# Designing a Binder for the Lactose-Specific EIIA Component of Spiroplasma

Let's begin with a lysine. It sits on a helix of our target, the lactose-specific EIIA component of a Spiroplasma PTS system, and it holds a positive charge out beside a stripe of greasy side chains. A binder here has to satisfy both characters at once: charge at the edges, oil in the middle.

Keep one thing in mind throughout: every structure and every verdict on binding here is the output of a structure prediction model, and no assay has tested any of it.

The target sequence: MNDRVEGKKYVKKKRNNIKGLELVAYAGEARSLIMECINNAKNNDFEKIDELMKEAEELLNQAHRSQADMLFEEAKEEYNEITLTIIHGQDHLMTTLLLKDLAYNLIEFWKKQKKWLELF

The starting binder, a 67-residue minibinder: VSLSASREARLLAALVESAAFEAQLDKILEEVKEDDDGDDEEVEYVEDLVARVRRSIRSDLEWLASQ

This is the structural model for those sequences.
């Protein structure tokens, strides 16, 4: 009985750590790609931006899936522990989503500036 | 506070936070490797996630240092 309860806690802890790690990994990688896009646009280099932003969005979709899995487990009352890893992952996800929206605005600004300079 | 001093403070905070988080990554990876019920595919998957996080940390720090 006690060994079985400890086994369930260990498996759930490991799964929660992996989900938290997925949030950090995928959101963090997406952030790096978005920052690369911002830097490229700042230097008037737009050639790879669409590809990199699409890749970043795919990574953010994976982070969202990990978040959705955790919410589903919470709704089933199987998940009760919040760890610093999960909080850090959630922070990465939210800040990267905000960065993505801001990045689109910055990229459009520099695209318009480049087009304007080419006309005059 | 000047923009240079604020940027230096953010870099120092990022270095400290990154070191603490890398210790947490090491702990998670060790726990996964020590799991008798885990398989090699799970260990490899977690190793890949850890590698992705380490690269992201390096990229963030390099970006901060370059600004």
């Amino acid at each position: 009985m006690n060994d079985r309860v400890e086994g369930k806690k260990y498996v759930k802890k490991k799964r929660n750590n992996i989900k938290g790690l997925e949030l950090v990994a995928y959101a963090g990688e997406a952030r790096s790609l978005i920052m690369e896009c911002i830097n490229n646009a700042k230097n008037n280099d737009f050639e790879k931006i669409d590809e990199l932003m699409k890749e970043a969005e795919e990574l953010l979709n994976q982070a969202h899936r990990s978040q959705a899995d955790m919410l589903f487990e919470e709704a089933k009352e199987e998940y009760n522990e919040i760890t610093l890893t999960i909080i850090h992952g959630q922070d990465h996800l939210m800040t990267t989503l905000l960065l993505k929206d801001l990045a689109y605005n910055l990229i459009e600004f520099w695209k318009k500036q480049k087009k304007w300079l080419e006309l005059f | 506070v000047s923009l240079s001093a604020s940027r230096e403070a953010r870099l120092l905070a990022a270095l400290v936070e990154s070191a603490a988080f890398e210790a947490q990554l090491d702990k998670i990876l060790e726990e996964v490797k020590e799991d008798d019920d885990g398989d090699d595919e799970e260990v490899e998957y977690v190793e890949d996630l850890v590698a992705r996080v380490r690269r992201s940390i390096r990229s963030d720090l390099e970006w901060l240092a370059s600004q």

That lysine is the target's K14. In the starting model, the binder's D35 and E42 both form salt bridges with it. Further along, the binder's F21, L49 and V53 cover the target's L21, V24 and A25, while R52 pairs with the target's E29. At the far end, W63 rests on the target's M35. Now we change things, always comparing with the working design.

## Variant 1: Y45H and V53I

Both mutations are on the binder's second helix. Y45 hydrogen-bonds to the target's E22 and Y26, and V53 sits against V24 and A25. Y45H with V53I renders the binder more potent at binding the target, by prediction, so both are carried forward. H45 keeps its bond to E22 but gives up Y26, while I53 now reaches L21 as well. The larger isoleucine probably helps by covering more grease, though the pair can't be separated.

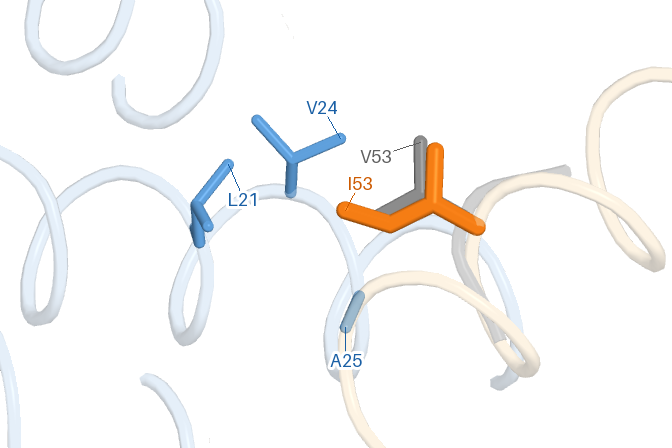
Close-up of V53I, with the old side chain in gray, the new one in orange and the target's L21, V24 and A25 in blue. Each close-up shows one of several predicted models, with close polar atoms joined by dashes; the text follows the consensus of the predictions, so the two can differ.

## Variant 2: F21T and L49Q

F21, on the first helix, lies against the target's V24 and H88. L49, on the second, nestles among L21, E22, A25 and Y26. Predicted affinity for the target after F21T and L49Q: strongly reduced. The working design stays. The model no longer settles on a pose it trusts, so there are no new contacts to read. Both mutations put a polar side chain where a greasy one was, which likely suits this surface poorly.

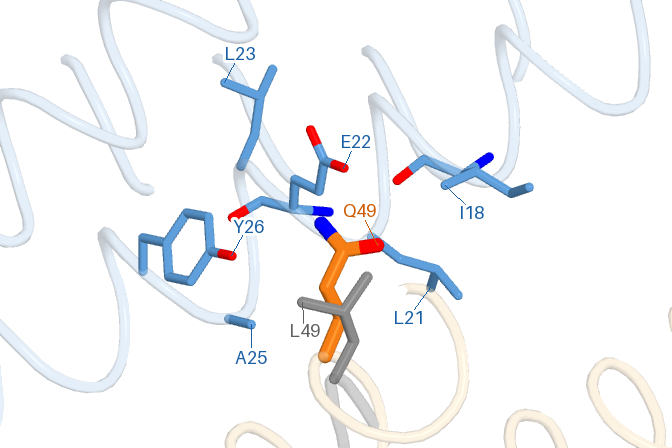
Close-up of L49Q, the variant laid onto the earlier design's pose, with the target's I18, L21, E22, L23, A25 and Y26.

## Variant 3: R52I and S59Y

R52 lies along the target's A25 and Y26 and makes a salt bridge with E29. S59 only grazes S32. The short version for R52I and S59Y: likely worse binding, so neither is kept. I52 still touches A25 and E29, but a neutral side chain can't pair with that glutamate, and this is a plausible cost. Y59 gains nothing over serine, and nearby S56 loses its hydrogen bond to the backbone of G28.

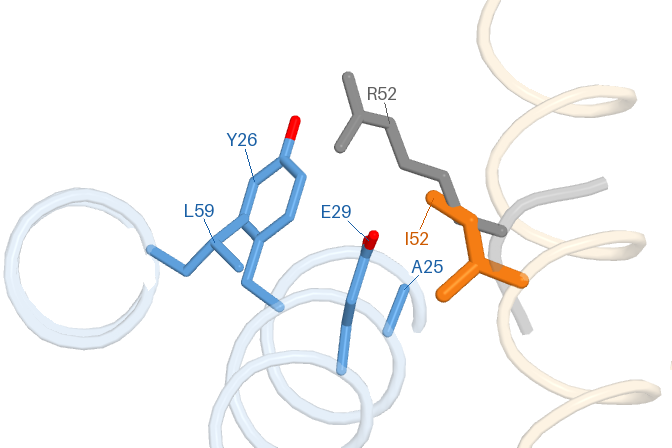
Close-up of R52I, with the target's A25, Y26, E29 and L59.

## Variant 4: L49M and R52K

These are two conservative mutations: greasy for greasy at L49, which sits among L21, E22, A25 and Y26, and positive for positive at R52, the partner of E29. When you put L49M and R52K into the binder, predicted affinity for the target falls a long way. The working design stands. Again there is no trustworthy pose, and without contacts we can't say why such mild swaps cost so much.

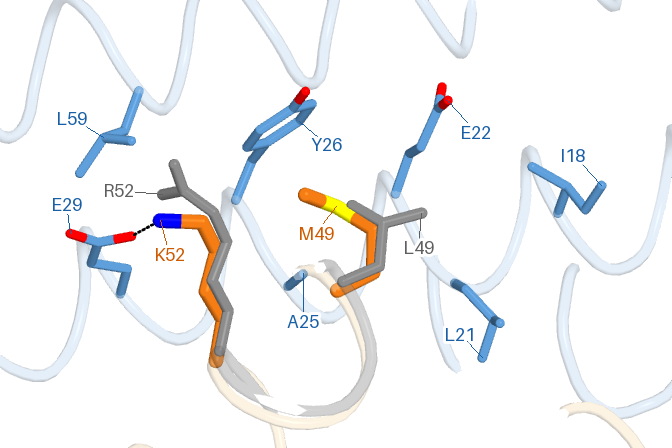
Close-up of L49M and R52K, with the target's I18, L21, E22, A25, Y26, E29 and L59.

## Variant 5: I28Q and I53A

I28, on the first helix, touches the target's N17 and L21. I53 covers L21, V24 and A25. When introduced into this binder, I28Q and I53A together are predicted to impair binding to the target, and they are dropped. Q28 finds a hydrogen bond to T85 but leaves N17 and L21, and A53 just brushes V24 and A25. The likely reason is lost greasy contact, which one new hydrogen bond doesn't repay.

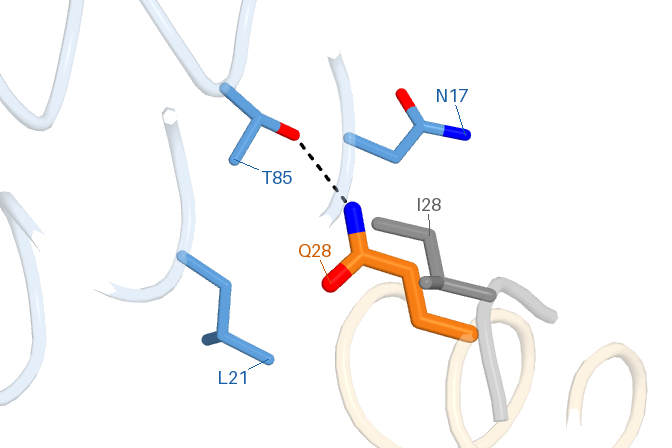
Close-up of I28Q, with the target's N17, L21 and T85.

## Variant 6: E42L and R52K

E42 pairs with the target's K14 and leans on I18; R52 is the partner of E29. E42L with R52K renders the binder less potent at binding the target, the model predicts, so the working design is unchanged. L42 keeps I18 but has no charge to offer K14, which may be the cost. K52 holds on to A25 and the E29 salt bridge, yet lets go of Y26.

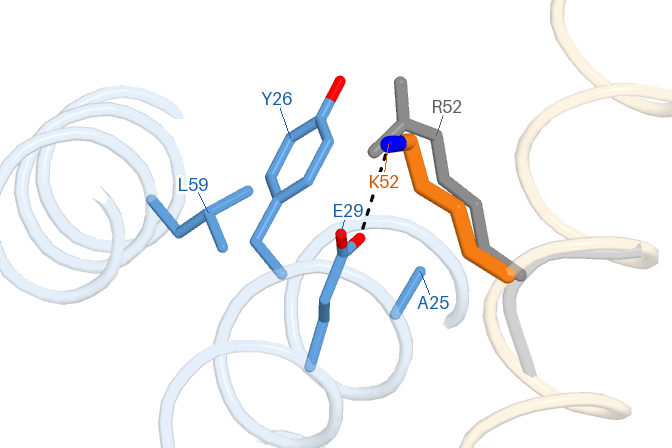
Close-up of R52K, with the target's A25, Y26, E29 and L59.

## Variant 7: F21K and H45F

F21 sits against V24 and H88, and H45 hydrogen-bonds to E22. Predicted affinity for the target after F21K and H45F: reduced. Neither goes forward. K21 finds no lasting partner on the target, probably because a charged side chain is a poor match for the greasy spot phenylalanine filled. F45 rests on I18 and E22, but the hydrogen bond is gone.

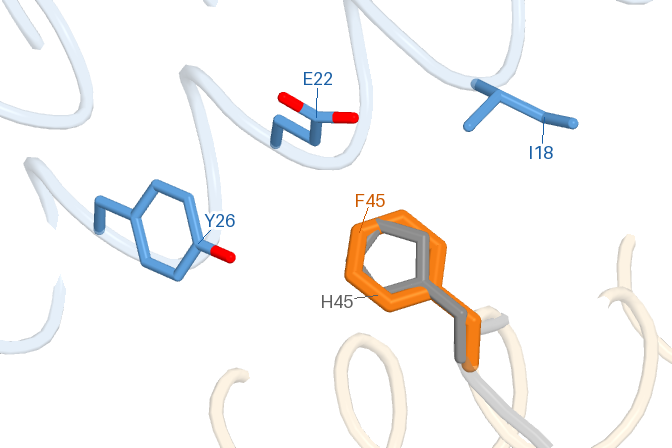
Close-up of H45F, with the target's I18, E22 and Y26.

## Variant 8: E42T and S56E

E42 is the partner of K14. S56 sits tight against G28, hydrogen-bonding to the backbone of G28 and E29. The short version for E42T and S56E: likely much worse binding. We stay with the working design. The model offers no dependable pose. A plausible reason is that glutamate at 56 is bulkier than serine and brings a negative charge close to the target's own E29, but E42T may share the blame.

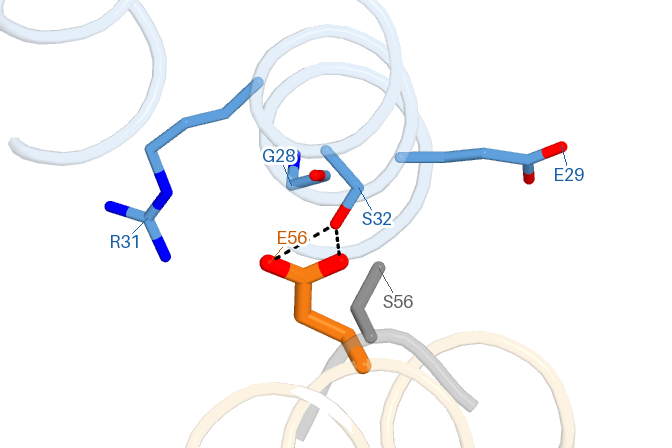
Close-up of S56E, with the target's G28, E29, R31 and S32.

## Variant 9: L49D and I53L

Both positions face the greasy middle: L49 against L21, E22, A25 and Y26, and I53 against L21, V24 and A25. When you put L49D and I53L into the binder, predicted affinity for the target falls, and the mutations are set aside. The binder is now modelled in a different pose. D49 touches L102 and hydrogen-bonds to N105, while L53 lies on T95, L98, L99 and L102. A charge at 49 probably fits the original greasy site badly.

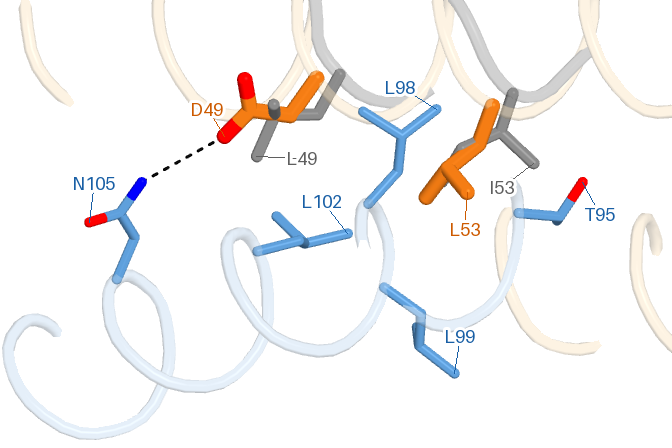
Close-up of L49D and I53L, the old binder laid onto the new pose, with the target's T95, L98, L99, L102 and N105.

## Variant 10: L25A and G38F

L25, on the first helix, only skims the target's L21. G38, in the loop between the helices, is just within reach of K14. When introduced into this binder, L25A and G38F together are predicted to improve binding to the target by a wide margin. Both join the working design. F38 covers K14, R15 and I18, and F21 now also reaches L21 and T85. An aromatic ring where glycine had no side chain likely supplies the new contact, though L25A came with it. Notice that E42 loses its salt bridge to K14 here, so that bond can't be indispensable.

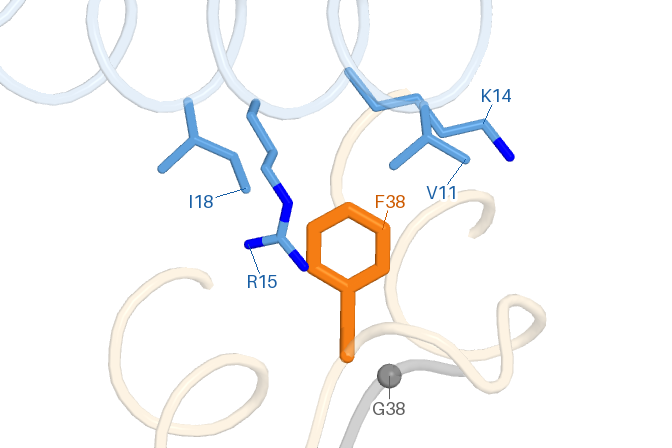
Close-up of G38F, with the target's V11, K14, R15 and I18.

## Variant 11: L49K and R52Y

L49 is still among L21, E22, A25 and Y26, and R52 still pairs with E29. L49K with R52Y renders the binder far less potent at binding the target, by prediction, and the working design holds. No reliable pose emerges. The likely trouble is a charge placed in a greasy spot and a charge removed from beside E29.

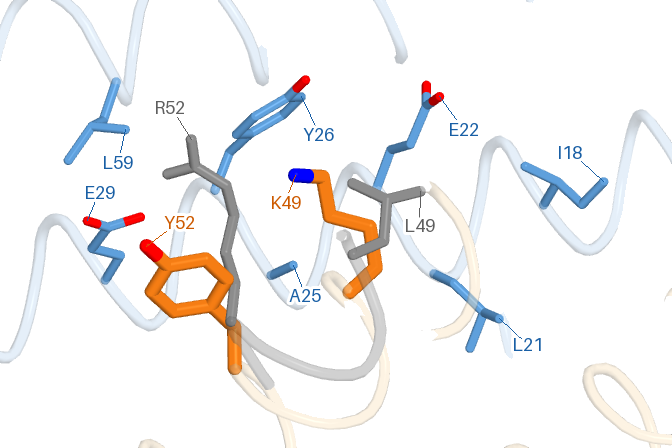
Close-up of L49K and R52Y, with the target's I18, L21, E22, A25, Y26, E29 and L59.

## Variant 12: D37E and D60N

D37, in the loop, touches V11, and its backbone hydrogen-bonds to R15. D60, on the second helix, hydrogen-bonds to S32. Predicted affinity for the target after D37E and D60N: about unchanged. The working design stays as it is. E37 keeps both contacts, as we might expect when the charge is the same. N60 loses its hold on S32, apparently at little cost.

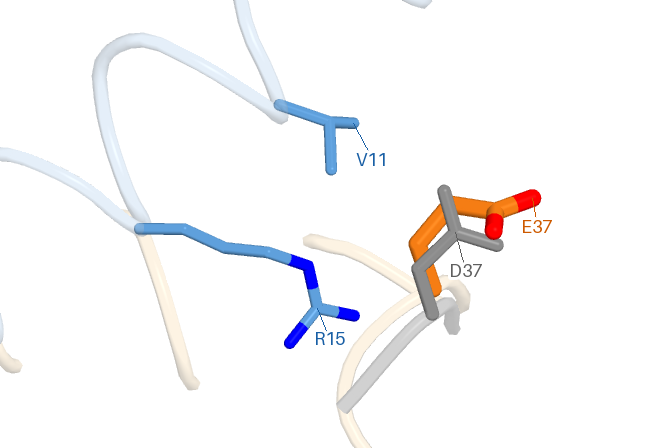
Close-up of D37E, with the target's V11 and R15.

## Variant 13: S56A and I57D

S56 hydrogen-bonds to the backbone of G28 and rests on it; its neighbor I57 has no lasting contact with the target. The short version for S56A and I57D: likely better binding, and both are carried forward. A56 still rests on G28 without the hydrogen bond, and D57 touches nothing on the target. The contacts don't explain this gain. They show only that a small side chain still fits at 56.

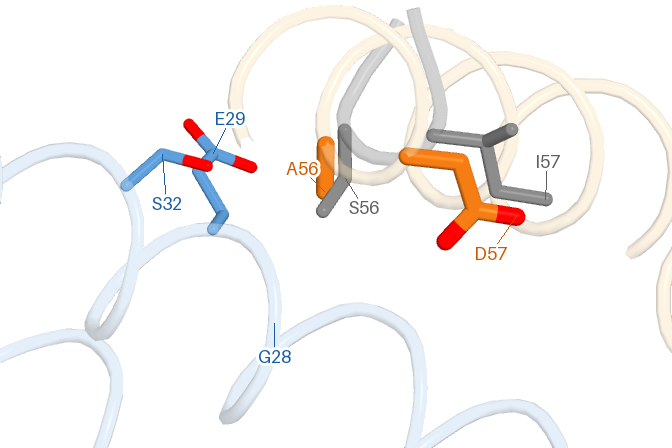
Close-up of S56A and I57D, with the target's G28, E29 and S32.

## Variant 14: E30Q and S59D

E30 has no lasting partner on the target, and S59 only grazes S32. When you put E30Q and S59D into the binder, predicted affinity for the target roughly holds, so nothing is adopted. Q30 is equally idle. D59 does gain a hydrogen bond to S32, but the contact seems to be worth little.

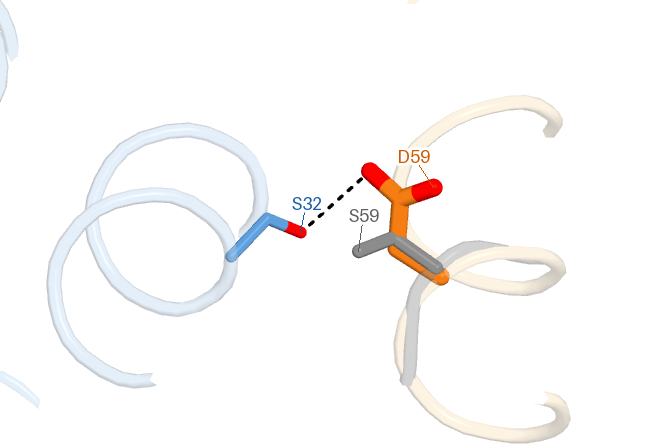
Close-up of S59D, with the target's S32.

## Variant 15: L15R and V16A

Both residues are on the first helix, and neither has a lasting contact with the target. When introduced into this binder, L15R and V16A together are predicted to have almost no effect on binding to the target. The working design remains. R15 and A16 on the binder touch nothing either, which probably accounts for the quiet result.

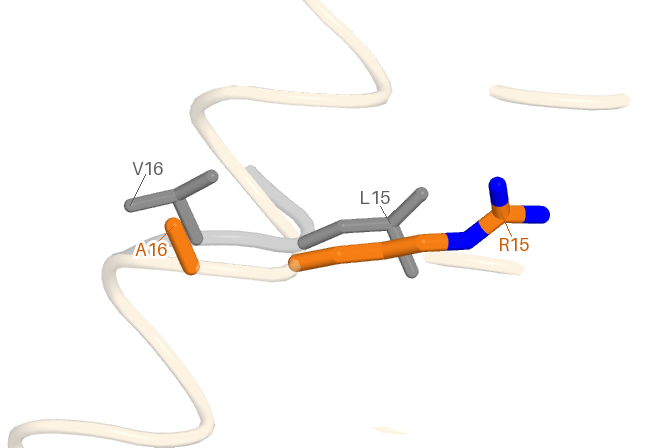
Close-up of L15R and V16A, with no target residue close enough to be drawn.

## Variant 16: E31Y and W63S

E31 brushes K14, and W63 lies on M35 at the far end. E31Y with W63S renders the binder less potent at binding the target, the model predicts, and both are dropped. Y31 gains contact with K14 and a hydrogen bond to N17, but S63 reaches nothing, and D37 loses V11. Serine is probably too small and polar to replace tryptophan against methionine.

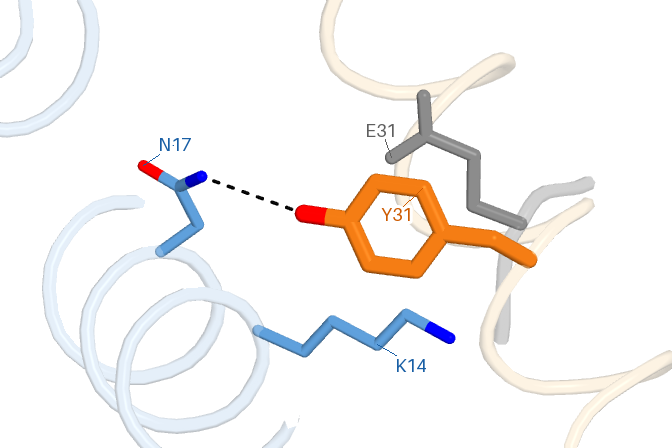
Close-up of E31Y, with the target's K14 and N17.

## Variant 17: S59D and W63F

S59 still grazes S32, and W63 still covers M35. Predicted affinity for the target after S59D and W63F: about unchanged. The working design is kept. D59 again hydrogen-bonds to S32, and F63 stays on M35, so one aromatic side chain seems able to stand in for another.

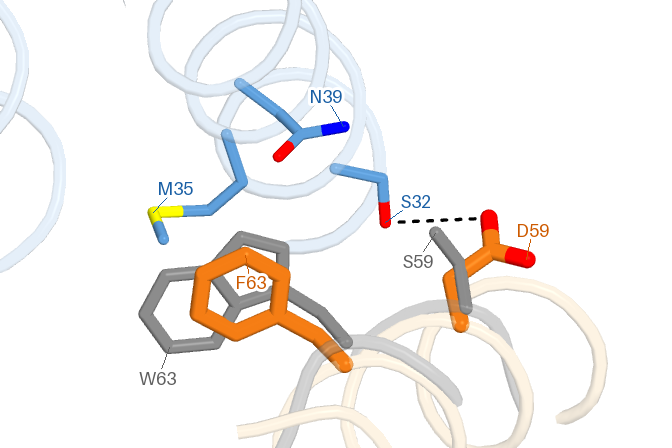
Close-up of W63F and S59D, with the target's S32, M35 and N39.

## Variant 18: F21V and F38Y

F21 now touches L21, V24, T85 and H88, and F38 covers V11, K14, R15 and I18. The short version for F21V and F38Y: likely worse binding, so the working design stands. V21 keeps only H88, and Y38 keeps all but V11. The smaller valine probably leaves greasy surface uncovered, though F38Y may contribute.

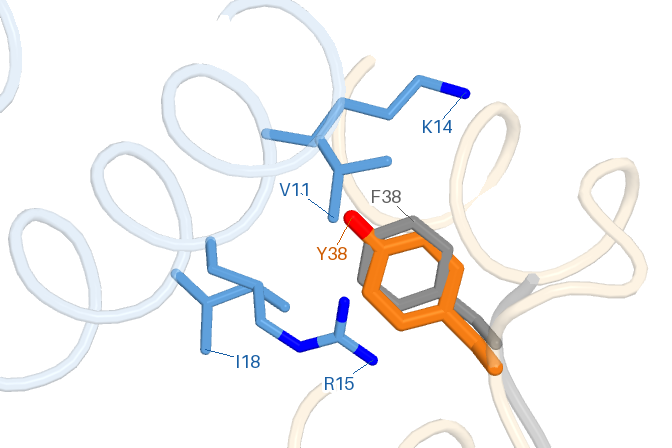
Close-up of F38Y, with the target's V11, K14, R15 and I18.

## Variant 19: F21M and I53A

F21 has the same four partners, and I53 covers L21, V24 and A25. When you put F21M and I53A into the binder, predicted affinity for the target falls sharply, and neither is kept. M21 loses only L21, while A53 is left with A25 alone. Less greasy coverage is the likely reason, shared between the two in a proportion we can't tell.

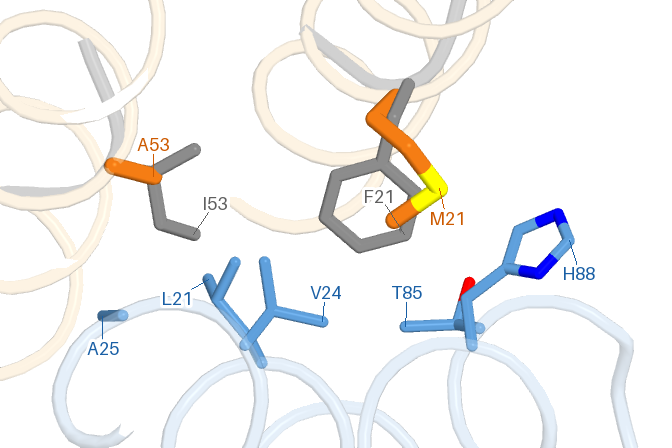
Close-up of F21M and I53A, with the target's L21, V24, A25, T85 and H88.

## Where We End Up

The best design overall is the one from variant 13, carrying Y45H, V53I, L25A, G38F, S56A and I57D. It is predicted to bind far better than the start.

The final sequence: VSLSASREARLLAALVESAAFEAQADKILEEVKEDDDFDDEEVEHVEDLVARIRRADRSDLEWLASQ

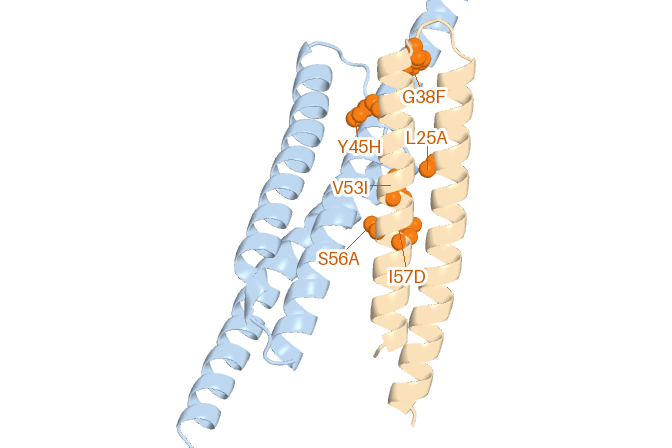
The whole final complex, target in pale blue and binder in pale orange, with the side chains that differ from the start as orange spheres.

## What This Target Wants from a Binder

The predictions favor a greasy center. Keep phenylalanine at 21, isoleucine at 28 and 53, and leucine at 49. Every replacement tried at these positions in the working design did worse, although always alongside a second mutation. Avoid polar or charged side chains there, and don't assume a milder swap is safe.

Around that center, they favor matched charge. Arginine at 52 faces the target's E29, and each substitute, even lysine, came in a losing pair. Acids at 35, 37 and 42 suit the target's positive end, K14 and R15. In the final model, E42 pairs with R15 instead of K14.

In the loop, a large aromatic at 38 looks valuable, with phenylalanine the safer choice over tyrosine. Histidine at 45 keeps a hydrogen bond to E22. Position 56 should stay small against G28, and 63 should stay aromatic against M35.

Finally, don't spend much on S32: gaining or losing a hydrogen bond there hardly moved the predictions.